Designing a minibinder against the toxin ParE3

How can a small protein grip a surface where oily side chains lie among charges of both signs? This site on the toxin ParE3, from Hyphomicrobiales, poses that problem across a strand and its neighboring helices. The structures and binding outcomes described here all come from computation, not measurement.

Target sequence: MAAQLFFTEAAQADLDQLFAWIAARAGEERARAYVGRIERACHGLLPFPQPVTARDDVRPGLRIVGFERRVSIAFTVRGGDVIVLRILYAGRNLGGAFGPEA

Starting binder, 70 residues long: RRRFYFLLRFDEDDDDDISVRIIVIEIDEDDGRRRKRVRVFPIRRRRRGDDELYAELYEERRKALREVRR

The predicted pose of the binder on its target:
Amino acid sequence: MAAQLFFTEAAQADLDQLFAWIAARAGEERARAYVGRIERACHGLLPFPQPVTARDDVRPGLRIVGFERRVSIAFTVRGGDVIVLRILYAGRNLGGAFGPEA
Amino acid sequence: RRRFYFLLRFDEDDDDDISVRIIVIEIDEDDGRRRKRVRVFPIRRRRRGDDELYAELYEERRKALREVRR
């Protein structure tokens, strides 16, 4: 079975918020292109492994990979599948993103 | 409480077409009881550049979420 990529609802909401933020400032076409590149980067986590930053101190199994200096893709691996947990833009704190609700 | 997970399954088509299934998994947890529903949104497109593909996948996933929430 090929490894699969999952997005949580929180990750989807992060992408939607980023889309809206960019669209308001630079137009929908640029927002679409940027989020599309993030989407591609998420799929590029398959196949695994790649050099990534482990942050088990924040959450067991948490892995972080950067995208274009301003975005962090927070994910975990379970049974060979990649689960995207959050898409964090420009200075968002991991502690806030993975607080009690996470 | 309802939670959603999104999975993309790429089917093996020829080089000119791409087939993707957007799979929305809804998990409804109510006082220790768990129910799982799966909705499948098939997408078939003539293959274009990778950047356009992934932008379309994001848009289609967004549409799928809106549908399942109604």
């Amino acid at each position: 079975m090929a490894a699969q990529l999952f997005f949580t609802e929180a990750a989807q909401a992060d992408l939607d918020q980023l889309f809206a933020w960019i669209a308001a400032r630079a137009g929908e076409e640029r927002a679409r292109a940027y989020v599309g590149r993030i989407e591609r980067a998420c799929h590029g986590l398959l196949p695994f492994p790649q050099p990534v930053t482990a942050r088990d101190d924040v959450r067991p199994g948490l892995r972080i990979v950067g995208f274009e200096r301003r975005v962090s893709i927070a994910f975990t691996v379970r049974g060979g599948d990649v689960i995207v947990l959050r898409i964090l833009y420009a200075g968002r704190n991991l502690g806030g993103a993975f607080g009690p609700e996470a | 409480r309802r939670r959603f997970y999104f999975l993309l399954r790429f089917d093996e088509d020829d080089d000119d077409d791409i087939s993707v299934r957007i799979i929305v998994i809804e998990i409804d947890e109510d006082d220790g009881r768990r129910r799982k529903r799966v909705r499948v949104f098939p997408i078939r497109r003539r293959r274009r550049g990778d950047d356009e593909l992934y932008a379309e996948l994001y848009e289609e996933r967004r549409k799928a979420l809106r549908e399942v929430r109604r």

The binder's first strand pairs with the target's strand, while its helix lies against the target's helices. Each replacement is made in the working design, the best binder so far, and judged against it.

What happens with tyrosine in place of Phe4, a binder strand residue that rests against target Glu9 and hydrogen-bonds to it? The replacement is predicted to be harmless, but is not kept. Tyrosine retains the packing and backbone pairing, though another hydrogen bond to Glu9 is lost.

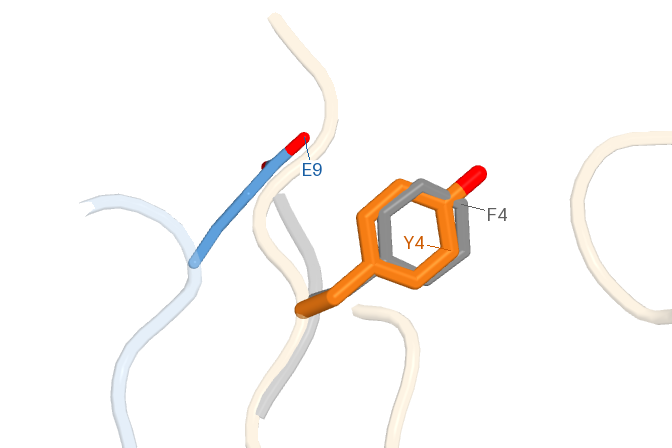
Tyrosine (orange) in place of binder Phe4 (gray), with target Glu9 in blue. In every panel, a dashed line is a polar contact in that particular model; some don't hold up in repeat predictions, and the text doesn't count them.

What about phenylalanine in place of Tyr5, which lies against target Thr8? Predicted binding stays about the same, and Tyr5 remains. The new ring still meets Thr8, suggesting that the hydroxyl is dispensable in this setting.

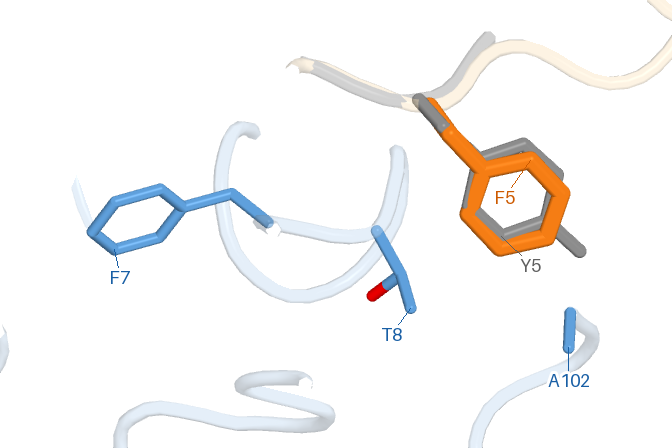
Phenylalanine in place of Tyr5, with target Phe7 and Thr8.

How does tryptophan in place of Phe4 fare beside target Glu9? It is predicted to be harmless and is set aside. The backbone pairing and packing persist, so ring size probably matters little here.

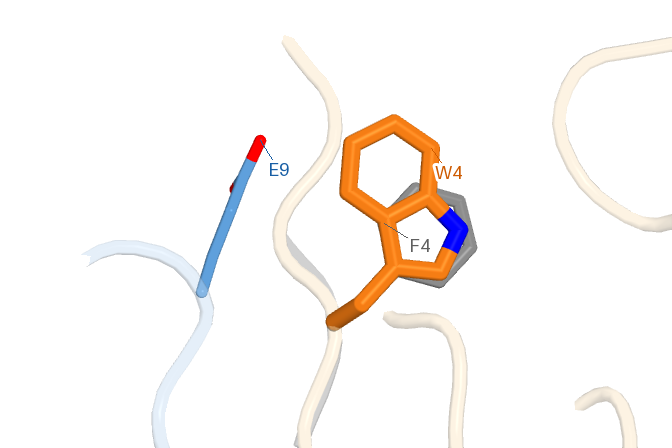
Tryptophan in place of Phe4, with target Glu9.

What if asparagine goes in place of Phe4, isoleucine of Leu7, serine of Leu8 and histidine of Tyr58? The old strand residues touch target Glu9, Gln4, Phe6 and His43, while Tyr58, on the helix, meets target Leu15, Asp16, Phe19 and Val35. This design is predicted to bind far worse, with no reliable placement on the target. Lost nonpolar surface may contribute, but no single replacement can be blamed.

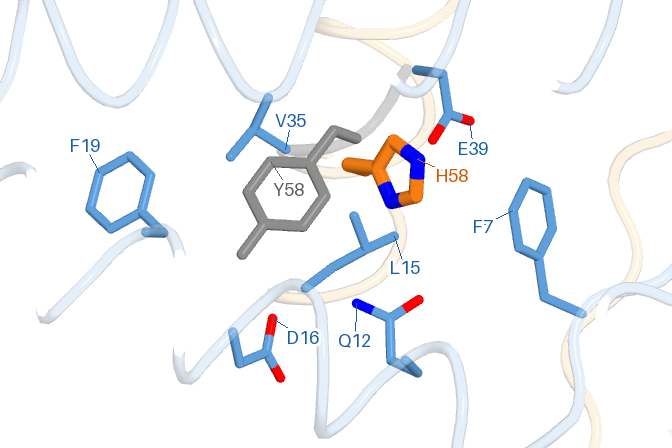
Histidine in place of Tyr58, overlaid on the earlier pose near target Leu15, Asp16, Phe19 and Val35.

What comes of tyrosine in place of Phe4, phenylalanine of both Tyr5 and Leu7, and glycine of Asp51? The strand residues contact target Glu9, Thr8, Gln4 and Phe6, and Asp51 on the helix forms a salt bridge with target Arg40. The set is predicted to be harmless and is not adopted. The rings keep the same partners, and losing the bridge appears tolerable in this combination.

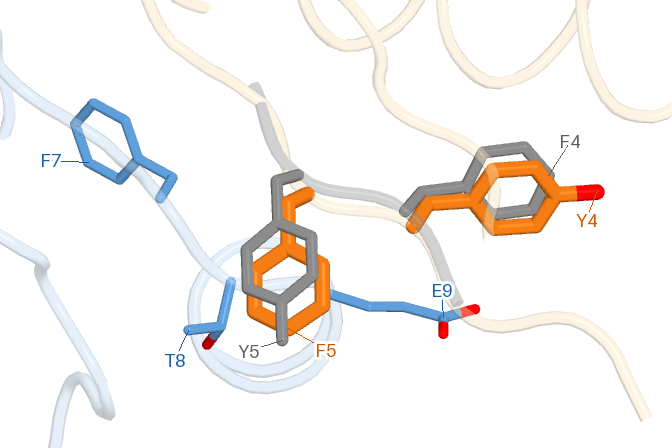
Tyrosine in place of Phe4 and phenylalanine in place of Tyr5, with target Phe7, Thr8 and Glu9.

How about phenylalanine in place of Arg3, glutamate of Leu8, isoleucine of Tyr58 and leucine of Arg62? In order, the old residues graze target Glu9, touch target His43, cover the patch around target Leu15 and pair with target Asp16. Predicted binding is far worse, and the binder's position becomes uncertain. Removing both polar links to Asp16 is one possible cause.

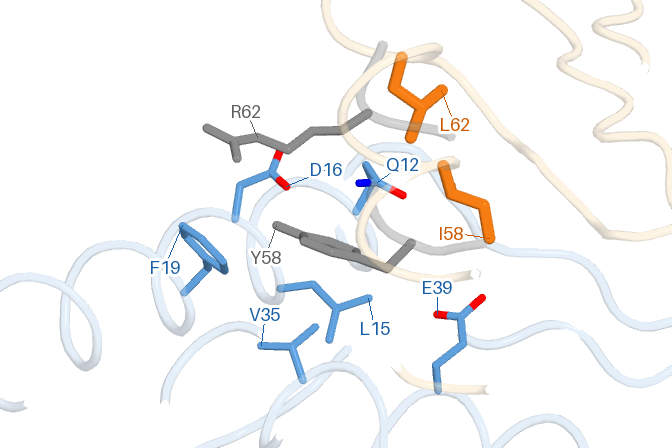
Isoleucine in place of Tyr58 and leucine in place of Arg62, overlaid on the earlier pose near target Leu15, Asp16 and Val35.

What does valine in place of Tyr58 do alone? The tyrosine covers target Leu15, Phe19 and Val35 and hydrogen-bonds to target Asp16. The replacement is predicted to be helpful and enters the working design. Valine gives up Phe19 and Asp16 but keeps Leu15 and Val35, touches target Glu39 and makes a backbone hydrogen bond with target Gln12. A compact nonpolar side chain may let the helix sit more comfortably.

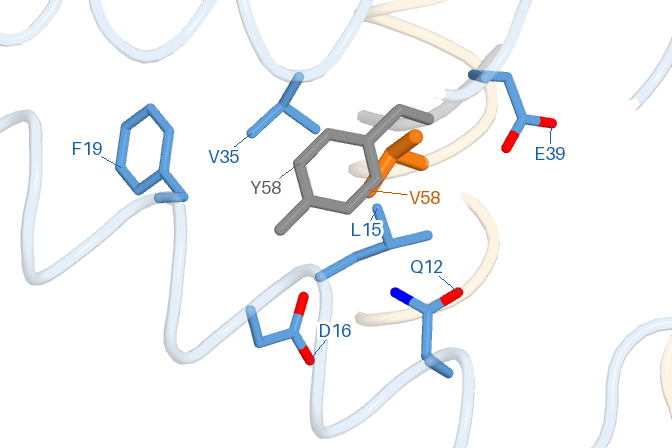
Valine in place of Tyr58, with target Gln12, Leu15, Val35 and Glu39.

What follows from glutamate in place of both Arg9 and Asp50, and arginine of both Val58 and Lys63? Arg9 hydrogen-bonds to target Gln4, Asp50 pairs with target Arg40, Val58 meets target Leu15 and Val35, and Lys63 has no lasting partner. The combination is predicted to be very harmful, leaving no dependable model of the complex. A long, charged arginine may suit valine's nonpolar patch poorly, though its effect is not isolated.

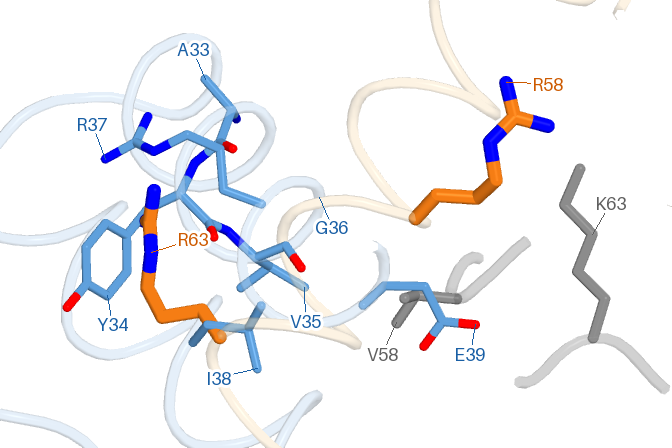
Arginine in place of Val58 and Lys63, overlaid on the earlier pose near target Val35, Gly36 and Glu39.

How does asparagine in place of Leu7 affect the strand where it lies against target Gln4 and Phe6? The design is predicted to bind worse. Asparagine keeps both contacts and adds a hydrogen bond to Gln4, but binder Arg9 loses its own. A polar amide is probably a poorer neighbor for the target's aromatic ring.

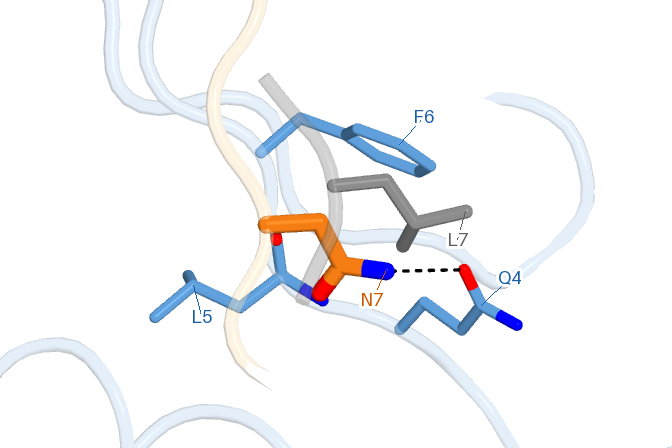
Asparagine in place of Leu7, with target Gln4, Leu5 and Phe6.

And phenylalanine in place of Tyr54, a helix residue nestled against target Gly36, Glu39, Arg40 and His43? It is predicted to be very harmful, and the binder cannot be placed with confidence. Only a hydroxyl is removed. It may suit these polar neighbors, but the tyrosine shows no hydrogen bond in the working design to explain so large an effect.

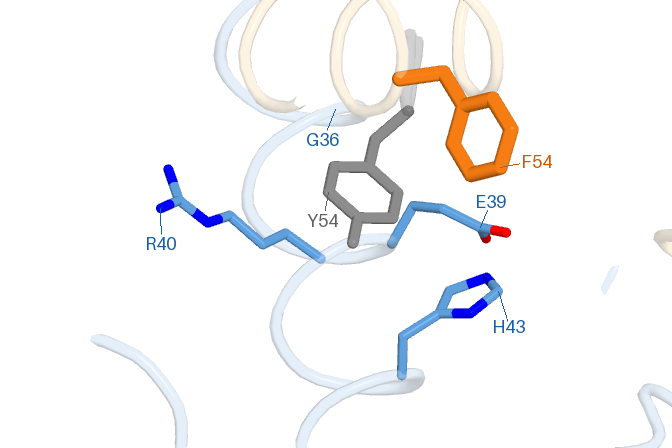
Phenylalanine in place of Tyr54, overlaid on the earlier pose near target Gly36, Glu39, Arg40 and His43.

What results from tyrosine in place of Phe4, beside target Glu9, together with alanine in place of Glu59, whose salt bridge links the helix to target Arg32? This design is predicted to bind better, and both replacements are carried forward. Tyrosine keeps the Glu9 contacts, while alanine makes no lasting contact. The contacts do not explain the gain, and neither replacement can take sole credit.

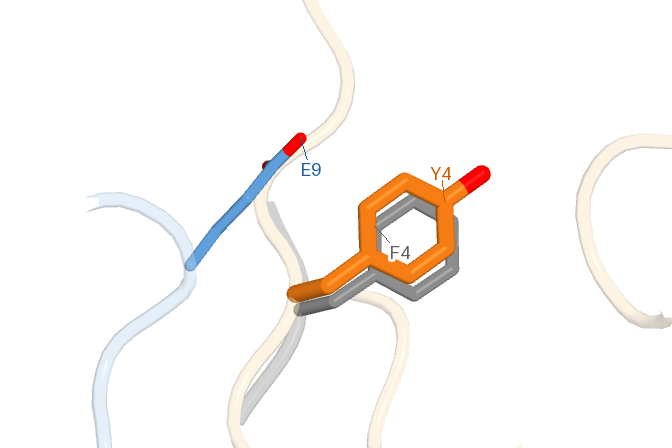
Tyrosine in place of Phe4, beside target Glu9.

What does phenylalanine in place of Tyr5, still against target Thr8, do in this working design? Now it is predicted to be very harmful, with no trustworthy bound arrangement. The contacts offer no clear reason, but a replacement tolerated earlier evidently need not stay so once other positions change.

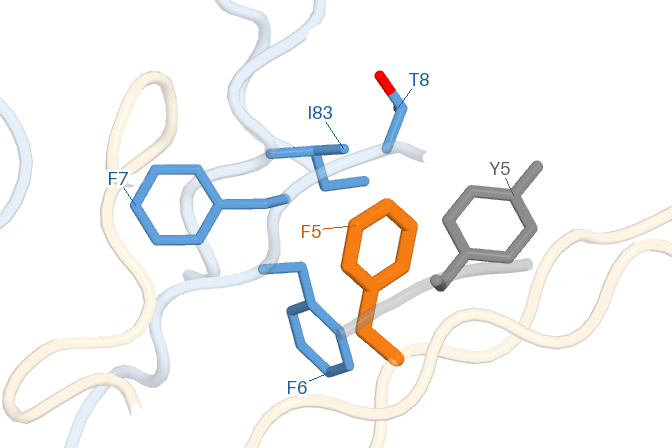
Phenylalanine in place of Tyr5, overlaid on the earlier pose near target Thr8 and Ile83.

What about leucine in place of Ile25, which reaches target Phe6 from the second strand, with aspartate in place of Tyr54, which spans target Gly36, Glu39, Arg40 and His43? The pair is predicted to bind far worse, and its placement is unresolved. Aspartate removes the ring and may repel Glu39, although the leucine could also contribute.

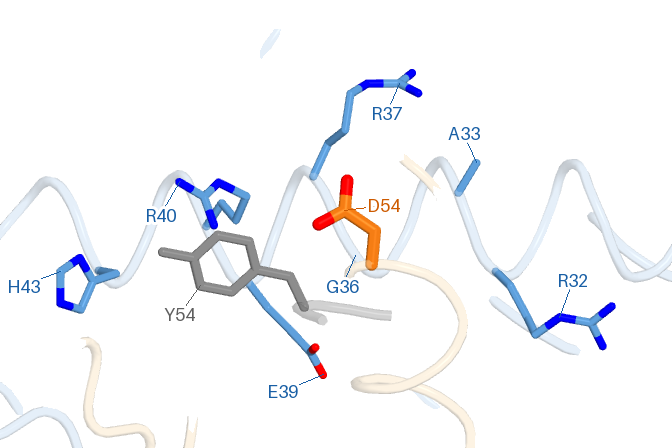
Aspartate in place of Tyr54, with target Gly36, Glu39, Arg40 and His43.

What if arginine goes in place of Tyr4, asparagine of Val58, leucine of Arg61 and histidine of Arg62? On the target, the first touches Glu9, the second Leu15 and Val35, the third Phe7, Gln12 and Glu39, and the fourth Asp16. The set is predicted to be very harmful, and no convincing complex emerges. Giving up salt bridges and nonpolar packing together is a plausible cause.

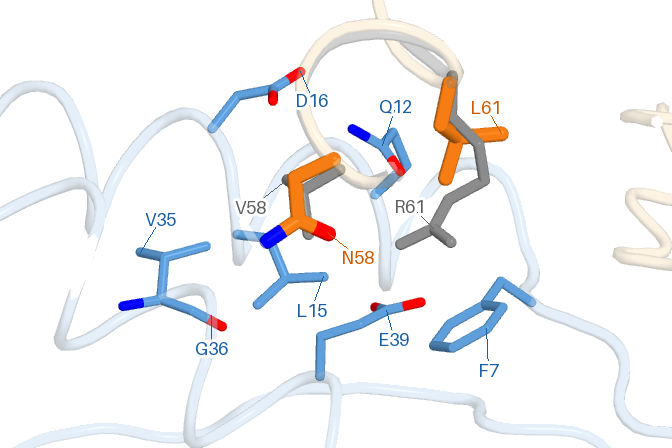
Asparagine in place of Val58 and leucine in place of Arg61, overlaid on the earlier pose near target Phe7, Gln12, Leu15 and Glu39.

How does a design fare with leucine in place of both Phe6 and Arg45, arginine of Asp17 and glycine of Ala55? Binder Phe6 touches target Phe7, Thr8 and Gln12, Ala55 meets target Arg32, and the others lack stable contacts. It is predicted to bind better and becomes the working design. Leu6 keeps the backbone pairing and packing with Phe7, Gly55 only brushes the target, and binder Tyr5 now reaches target Ile83. Positions 17 and 45 still have no partner. The strand may settle more favorably, but the credit belongs to the whole set.

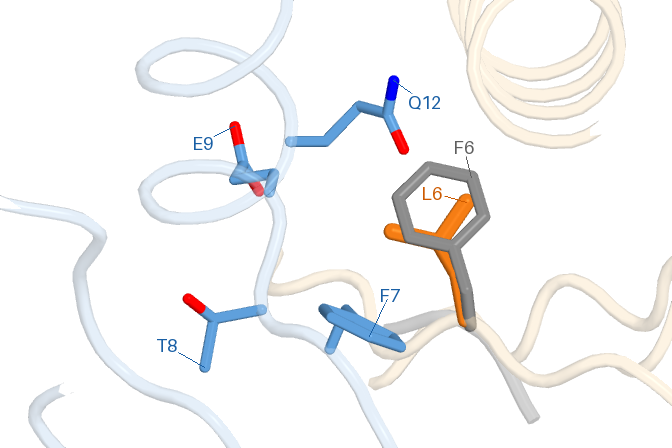
Leucine in place of binder Phe6, with target Phe7, Thr8, Glu9 and Gln12.

What happens with arginine in place of Asp51 and aspartate in place of Glu52? Asp51 touches target Ala33 and Arg37 and pairs with target Arg40, while Glu52 skims target Arg32. Predicted binding is far worse. Arg51 finds no steady partner, Asp52 lies near target Glu29, and binder Asp50 loses its bridge to Arg40. Repulsion between like charges at either position could be responsible.

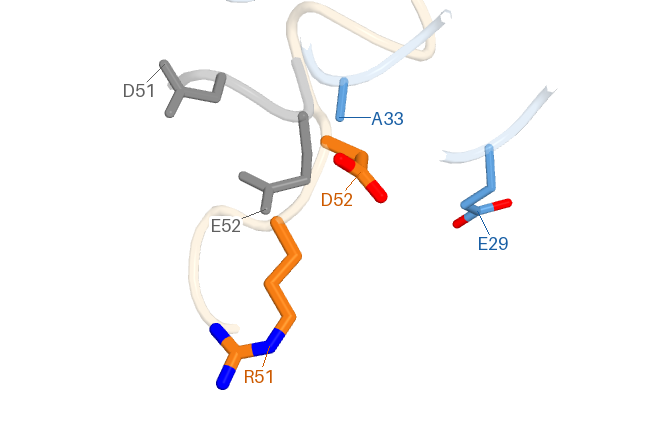
Arginine in place of Asp51 and aspartate in place of Glu52 near target Glu29 and Ala33, with the old binder overlaid on the new pose.

What about tyrosine in place of Leu7, which touches target Phe6, and lysine in place of Arg9, which hydrogen-bonds to target Gln4? The pair is predicted to be harmless and is not kept. Tyrosine rests on both target residues, perhaps offsetting the bond that lysine fails to make.

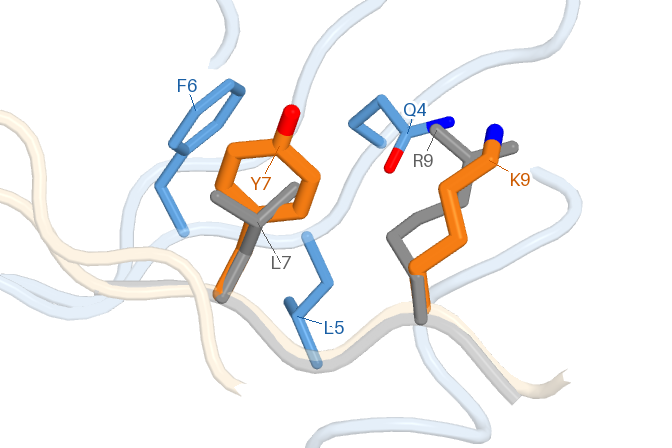
Tyrosine in place of Leu7 and lysine in place of Arg9, with target Gln4, Leu5 and Phe6.

The best design overall carries Tyr4, Leu6, Arg17, Leu45, Gly55, Val58 and Ala59. It is predicted to bind far better than the start, with a confidently modelled interface.

Its sequence: RRRYYLLLRFDEDDDDRISVRIIVIEIDEDDGRRRKRVRVFPIRLRRRGDDELYGELVAERRKALREVRR

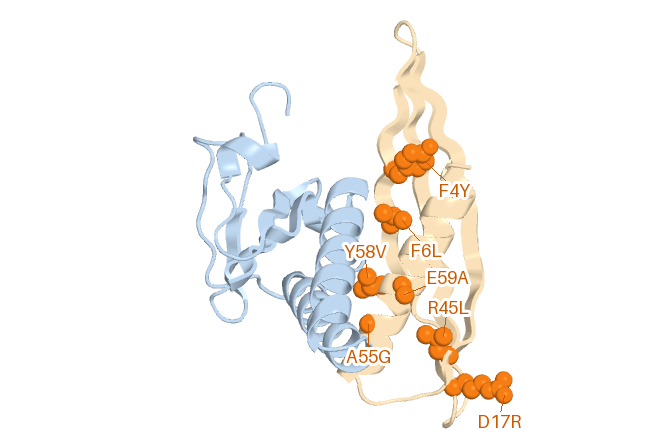
The final complex, with the target pale blue, the binder pale orange and the side chains that differ from the start as orange spheres.

What, then, does ParE3 want from a binder? Along the strand, the predictions favor backbone pairing from binder positions 4 and 6 to target Glu9 and Phe7. They support an aromatic ring at 4, tyrosine at 5, leucine at 6, and leucine or a ring at 7, which joins Ile25 against target Phe6.

Along the helix, they favor Tyr54 and a compact valine at 58, facing target Leu15 and Val35. The best design also keeps Asp50 and Asp51 opposite target Arg40, and Arg61 and Arg69 opposite target Glu39 and Glu9, though none was tested alone. The predictions argue against removing the hydroxyl of Tyr5 or Tyr54 and against asparagine at 7. Less certainly, they discourage polar or charged replacements for Val58 and like charges facing each other near the start of the binder's helix.